Varying a nanobody against a Legionellaceae acyl carrier protein

The surface covered by this nanobody was a mostly helical face of an acyl carrier protein from Legionellaceae, where acidic glutamates lay among nonpolar side chains.

Target sequence: MKITDEELKKIISKLSGSKADDIQDDTALIEDLHLDSLKIVELLAILSEEYQLEVSEEDAMNFHTYKDLYDFTQA

Starting nanobody: EVQLLESGGGEVQPGGSLRLSCAASGFTISTAFMSWYRQAPGKQREWVSTIYTSGYWSYAESVKGRFTISRDNAKNTLYLQMSSLRAEDTAVYYCARKDSTHLESGHEYKVVWGQGTLVTVKP

Computed backbone of the complex, before any changes:
Amino acid sequence: MKITDEELKKIISKLSGSKADDIQDDTALIEDLHLDSLKIVELLAILSEEYQLEVSEEDAMNFHTYKDLYDFTQA
Amino acid sequence: EVQLLESGGGEVQPGGSLRLSCAASGFTISTAFMSWYRQAPGKQREWVSTIYTSGYWSYAESVKGRFTISRDNAKNTLYLQMSSLRAEDTAVYYCARKDSTHLESGHEYKVVWGQGTLVTVKP
């Protein structure tokens, strides 16, 4: 079952400390949300275990904004 | 040496509750992804729940709303509160420490397992 926009924003909110309502399509994962490498690894682990979505390191290097990540989860 | 010791298993009636504990030694529990798994006789070990380093938690669909994972960092102990237990929850429950080392596969974890604690839900 694919993750919803709301569910993904809740996960990111928990990891970043930002409010889910403040996360927009153009919100930068690193520059705006301050997600370091450990938090990115945790995010990908959650997606793998709960949503069975496997993300390679190569794929993760291409995610700059929330929309980049969300679109990947919908492909 | 990293060790995990589960306790709290036992026999319970359908609809009952149990709390499982996993005492950890050799590492600080808050620095790792901590999971519960279970294995019924003749079945493969299945994931139940994980609490992550951030404090985020996730559950298998079959246990959502009935099981709660938590940890007590001062006691270095992982918990699984089980309620509304059903016959299909009968299994040996295992505590696990997991590291995700590569993003591309999500497999080949370095996993430390406990010995397990048996939960039996009687008919």

All structures here were modelled, and their effects on binding were estimated without any experimental test. Residues are numbered sequentially along each chain, not by an antibody scheme.

Of the nanobody's three binding loops, CDR1 and CDR2 initially lay along the target helix running from Glu42 to Glu50, while CDR3 reached toward target Val41, Leu44 and Ser56. Each design was made by mutating the template, meaning the best nanobody up to that point.

Design 1. Mutating Phe33 to Ser gave a decline in predicted binding. In the template, this CDR1 ring rested against target Glu42 and Ala45. The mutant could not be placed reliably on the target, but serine was probably too small and polar to cover the same patch.

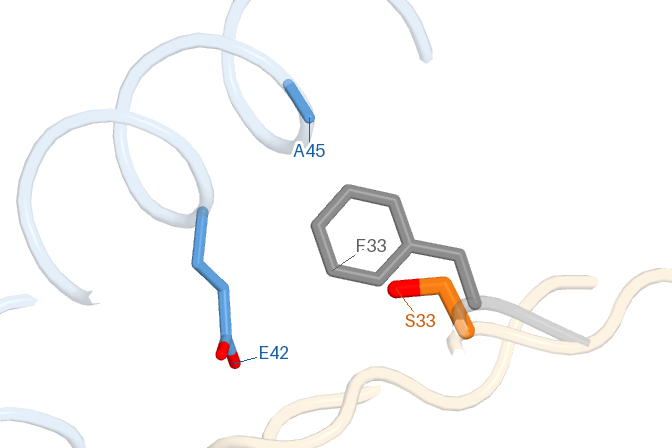
Phe33 to Ser, overlaid on the template's pose near target Glu42 and Ala45, with the old side chain gray, the new one orange and target residues blue. Dashes in these pictures mark polar contacts in a single prediction; the text goes by what most predictions agree on, which may be fewer bonds.

Design 2. Binding after Tyr52 to Phe was predicted to be reduced. This CDR2 tyrosine lay against target Glu42, Ala45 and Ile46 and hydrogen-bonded to Glu49. Phenylalanine lacks only the hydroxyl, which suggested that the bond mattered, although no dependable pose was available to confirm it.

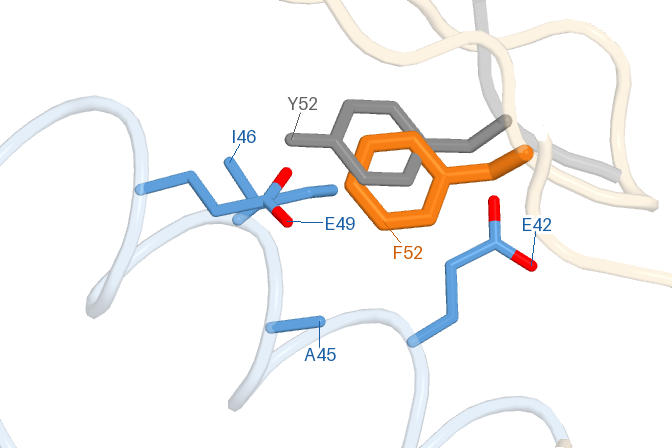
Tyr52 to Phe, with target Glu42, Ala45, Ile46 and Glu49.

Design 3. The nanobody was changed by Phe33 to Tyr, and what followed was impaired binding in the model. The ring that had covered target Glu42 and Ala45 was preserved, yet the pose became uncertain. The added hydroxyl may have lacked room or a bonding partner.

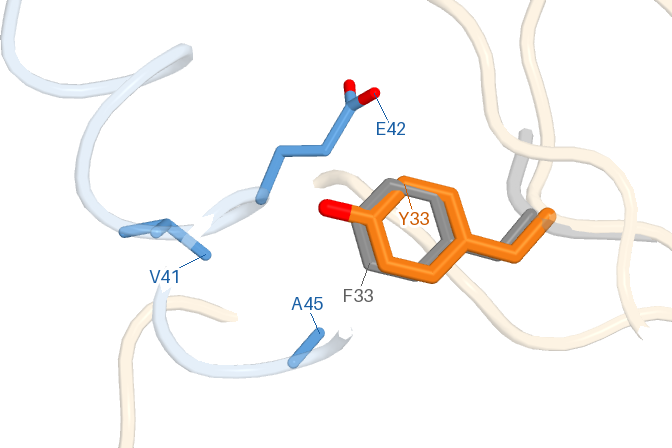
Phe33 to Tyr, with target Val41, Glu42 and Ala45.

Design 4. The Phe33 to Leu mutant looked like a step backward in predicted binding, and its placement was unclear. Leucine is nonpolar but branched and shorter, so hydrophobicity alone seemed unable to replace a flat ring against target Glu42 and Ala45.

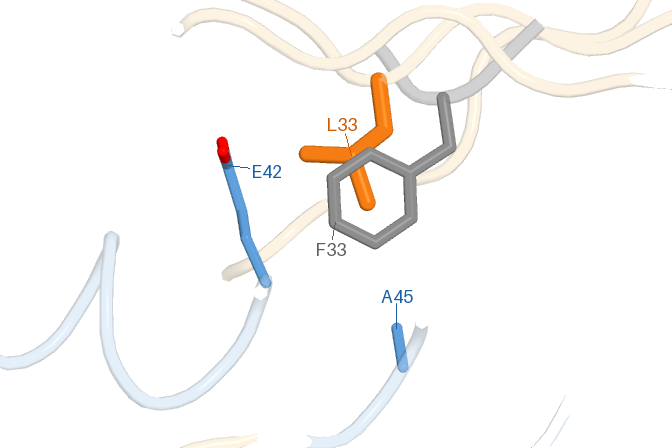
Phe33 to Leu, beside target Glu42 and Ala45.

Design 5. Introducing Thr50 to His lowered the expected binding. The CDR2 threonine had hydrogen-bonded to target Glu49. No trustworthy pose emerged for the mutant, and the bulkier histidine plausibly could not offer that bond from the same small space.

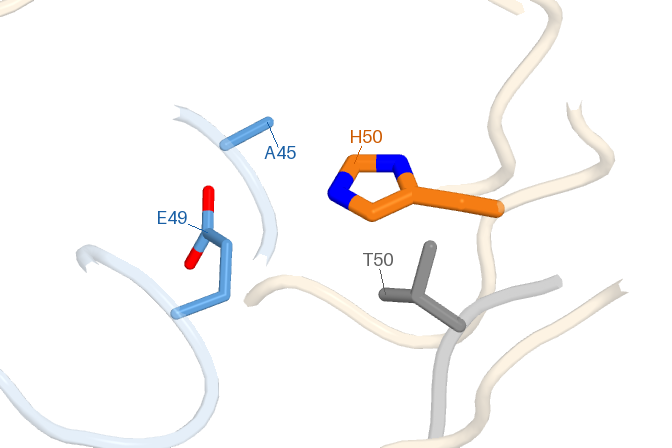
Thr50 to His, with target Ala45 and Glu49.

Design 6. Modelled binding after Phe33 to Ser together with Lys98 to Arg was reduced. The template's ring had covered target Glu42 and Ala45, and its CDR3 lysine had formed a salt bridge with target Glu49. The mutant's contacts were unresolved. Since Ser33 had already been unfavorable alone, the charge-preserving arginine could not be judged.

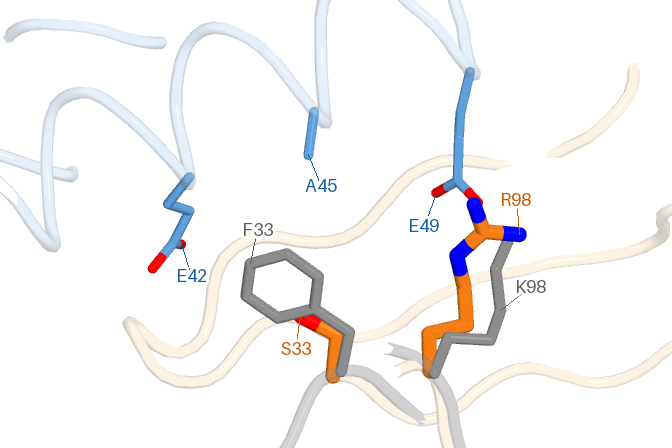
Phe33 to Ser and Lys98 to Arg, overlaid on the template's pose near target Glu42, Ala45 and Glu49.

Design 7. Tyr56 was changed to Asn, and the computed result was weaker binding. This CDR2 tyrosine had spanned target Ile11, Lys14 and Ile46 while hydrogen-bonding to Glu50. The mutant had no reliable placement. Asparagine can donate hydrogen bonds too, but it probably lacked the reach and broad surface needed here.

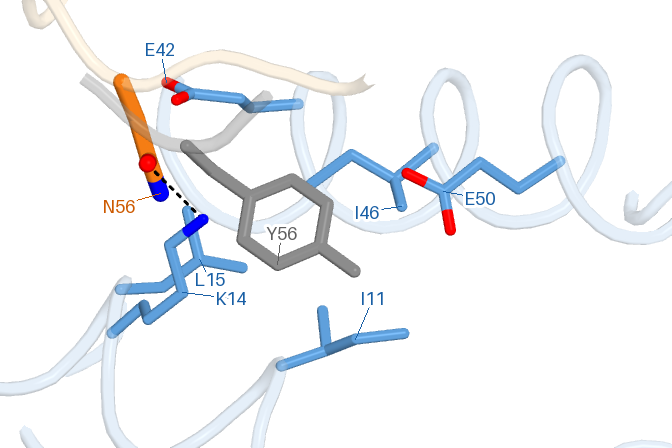
Tyr56 to Asn, with target Ile11, Lys14, Leu15, Glu42, Ile46 and Glu50.

Design 8. The mutant combining Gly55 to Arg and Ser58 to Thr looked like a setback in the prediction. In the template's CDR2, Gly55 grazed target Lys14 and Ser58 lay against target Glu50. Arginine might have repelled the lysine, or threonine crowded the glutamate, but with both changed and the pose uncertain, neither could be blamed.

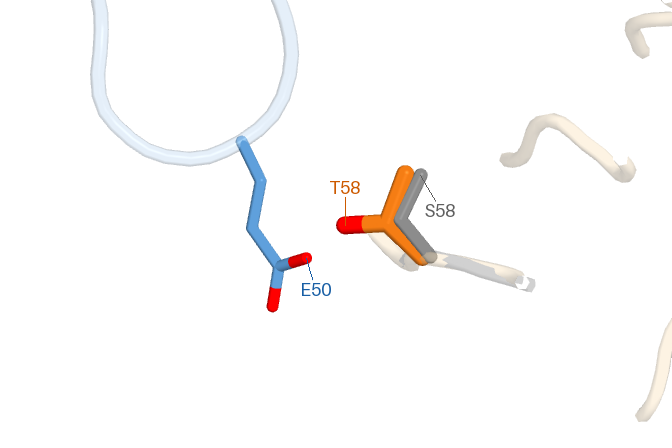
Ser58 to Thr, overlaid on the template's pose beside target Glu50.

Design 9. Introducing Ser54 to Lys with Leu103 to His brought a decline in modelled binding. Ser54 in CDR2 had hydrogen-bonded to target Glu42 through both backbone and side chain, and Leu103 in CDR3 had leaned on target Val41 and Leu44. The mutant gave no clear pose, and either mutation could have been responsible. Adding positive charge near a glutamate had not guaranteed a gain.

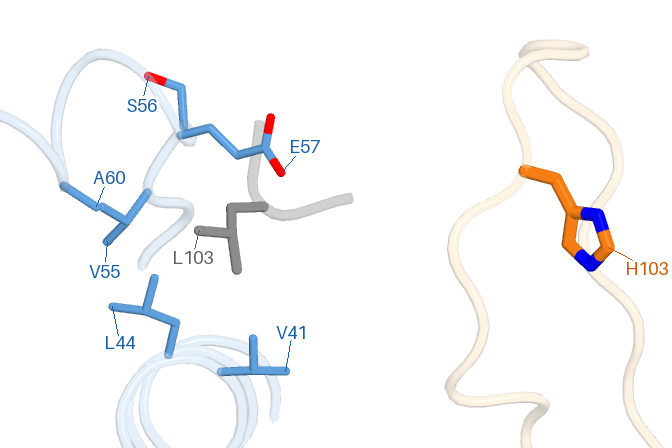
Leu103 to His, overlaid on the template's pose near target Val41, Leu44, Val55, Ser56, Glu57 and Ala60.

Design 10. Predicted binding after His102 to Leu was greatly improved, and this design became the template. The CDR3 histidine had made no consistent contact, whereas leucine settled against target Leu44 and Glu57. Nearby, nanobody Glu104 gained a backbone hydrogen bond to target Glu57, and nanobody His107 met target Ala45 and formed a backbone-to-backbone hydrogen bond with target Val55. Nanobody Leu103 gave up its contact with target Leu44. A nonpolar anchor at position 102 appeared to have reseated the loop.

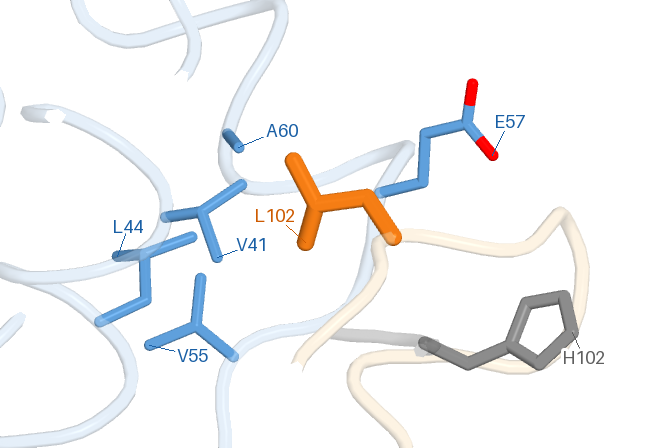
His102 to Leu, with target Val41, Leu44, Val55, Glu57 and Ala60.

Design 11. The template was changed by His107 to Leu, and enhanced binding was predicted, so the mutation was kept. Leucine retained this CDR3 position's contact with target Ala45 and added Leu44. The backbone bond to target Val55 disappeared, as did nanobody Glu104's bond to target Glu57 and nanobody Tyr109's contact with target Glu49. Fuller coverage of the nonpolar patch apparently outweighed those losses.

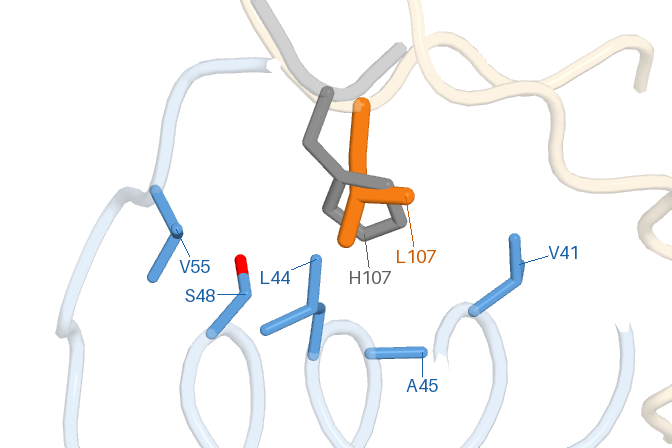
His107 to Leu, with target Val41, Leu44, Ala45, Ser48 and Val55.

Design 12. The Gly55 to Asp mutant looked like a step backward in computed binding. Both residues only brushed target Lys14, and no salt bridge appeared, so the contacts did not explain the decline. The loop may have needed glycine's backbone freedom, which would also fit design 8.

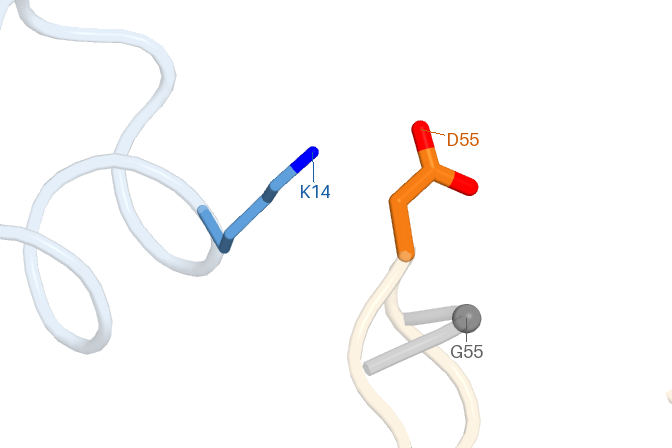
Gly55 to Asp, beside target Lys14.

Design 13. Mutating Phe33 to Asn produced a large drop in predicted binding. Where the ring had covered target Glu42 and Ala45, asparagine merely skimmed Glu42. Together with serine, tyrosine and leucine, this suggested a site suited to phenylalanine's particular size, flatness and nonpolar character.

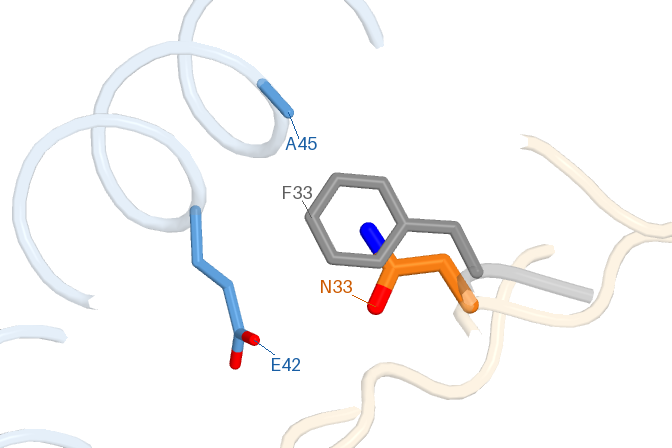
Phe33 to Asn, with target Glu42 and Ala45.

Design 14. Binding after Ser100 to Val was improved in the model, and valine joined the template. The CDR3 serine had hardly reached target Val41, while valine packed against it. Exchanging a small polar side chain for a branched hydrocarbon probably buried more of this nonpolar surface.

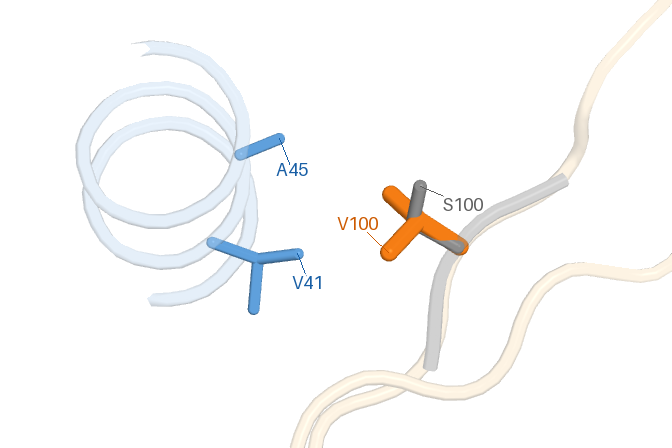
Ser100 to Val, with target Val41 and Ala45.

Design 15. Val100 was changed to Met, and what followed was impairment of predicted binding. Methionine lay against target Ala45 instead of Val41, and nanobody Leu107 lost its own contact with that alanine. The longer chain seemed to compete with its neighbor while abandoning the spot that valine had filled.

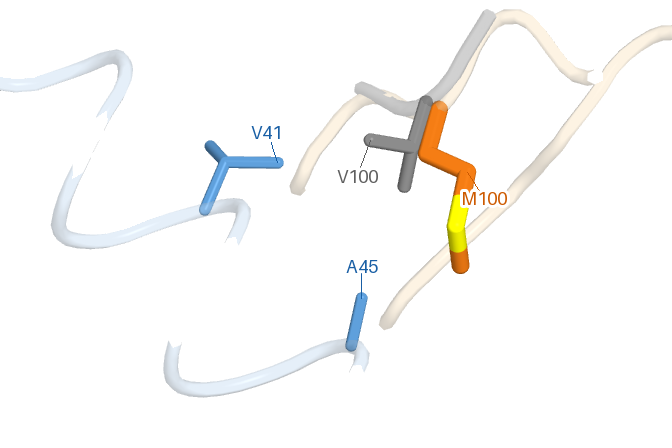
Val100 to Met, with target Val41 and Ala45.

Design 16. The Glu104 to Pro mutant looked like a wash in the prediction and was not kept. The CDR3 glutamate had sat close to the like-charged target Glu57, whereas proline made only glancing contact with target Ser56 and Glu57. The apparent repulsion may have cost little, or proline may have brought an offsetting cost.

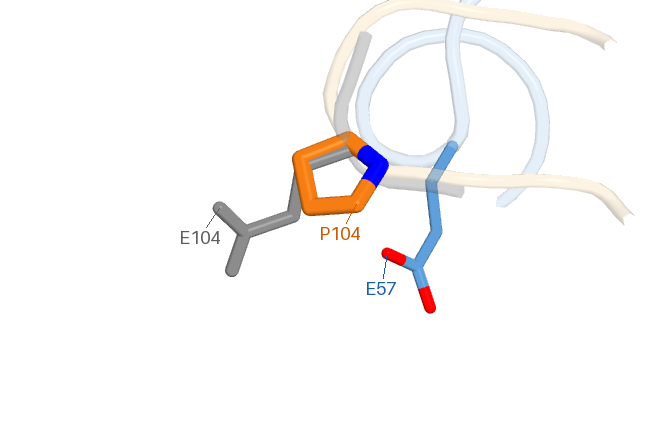
Glu104 to Pro, beside target Glu57.

Design 17. Introducing Leu103 to Arg gave no real shift in expected binding, so leucine stayed. Both residues made the same backbone-to-backbone hydrogen bond with target Glu57, which probably explained the tolerance for such different side chains. Nanobody Glu104 no longer sat close to that glutamate, again without evident benefit.

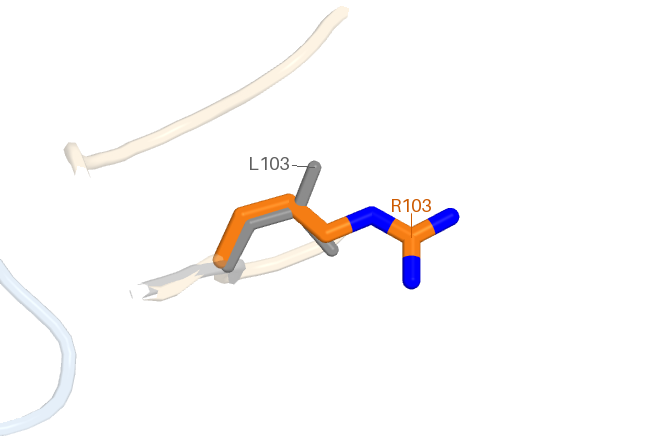
Leu103 to Arg, with no target residue near enough to be drawn.

Design 18. Predicted binding after Trp57 to Ile together with Glu104 to Pro was improved, and both were kept. Isoleucine in CDR2, like the tryptophan before it, scarcely touched target Glu50, but neighboring nanobody Ser58 gained a hydrogen bond to that glutamate. Proline again removed the like charge near target Glu57. Because proline alone had been neutral, the gain seemed to require Ile57, by itself or in combination, perhaps through a small adjustment of CDR2.

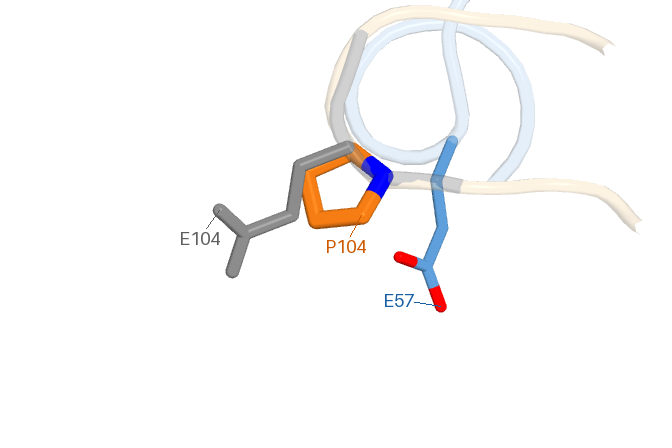
Glu104 to Pro in the double mutant, beside target Glu57.

Design 18 was the best overall and was predicted to bind far better than the starting nanobody, with a confidently modelled interface. It carried Trp57 to Ile, Ser100 to Val, His102 to Leu, Glu104 to Pro and His107 to Leu.

Final nanobody: EVQLLESGGGEVQPGGSLRLSCAASGFTISTAFMSWYRQAPGKQREWVSTIYTSGYISYAESVKGRFTISRDNAKNTLYLQMSSLRAEDTAVYYCARKDVTLLPSGLEYKVVWGQGTLVTVKP

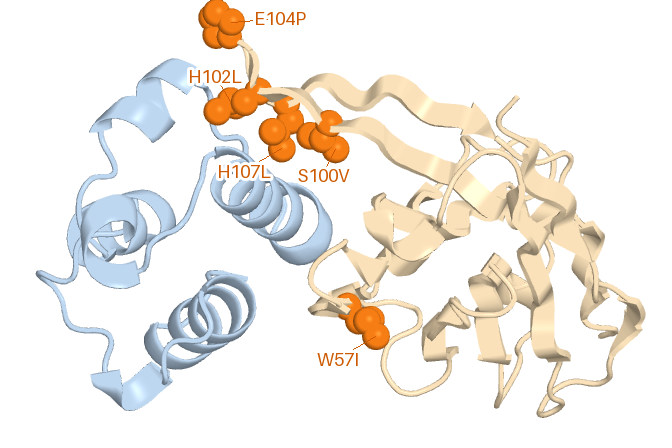
The final complex, with the target pale blue, the nanobody pale orange and the side chains that differ from the start as orange spheres.

Against this target, the predictions favored aromatic rings and well-placed hydrogen-bond donors along the acidic helix. Nanobody Phe33 covered target Glu42 and Ala45, while nanobody Tyr52 and Tyr56 combined ring contacts with bonds to target Glu49 and Glu50. The nanobody's small hydroxyl residues Thr50, Thr53, Ser54 and Ser58 bonded to the same glutamates, supported by packing from framework Trp47 and salt bridges from Lys64 and Lys98.

Over target Val41, Leu44 and Ala45, the predictions favored branched nonpolar side chains in CDR3: a compact valine at 100 and leucines at 102 and 107. Nanobody positions 103 and 104 were more forgiving, and Ile57 was favored alongside Pro104. The models argued against replacing nanobody Phe33, removing the hydroxyl of Tyr52, shortening Tyr56, or placing histidine at 50, aspartate at 55 or a long methionine at 100.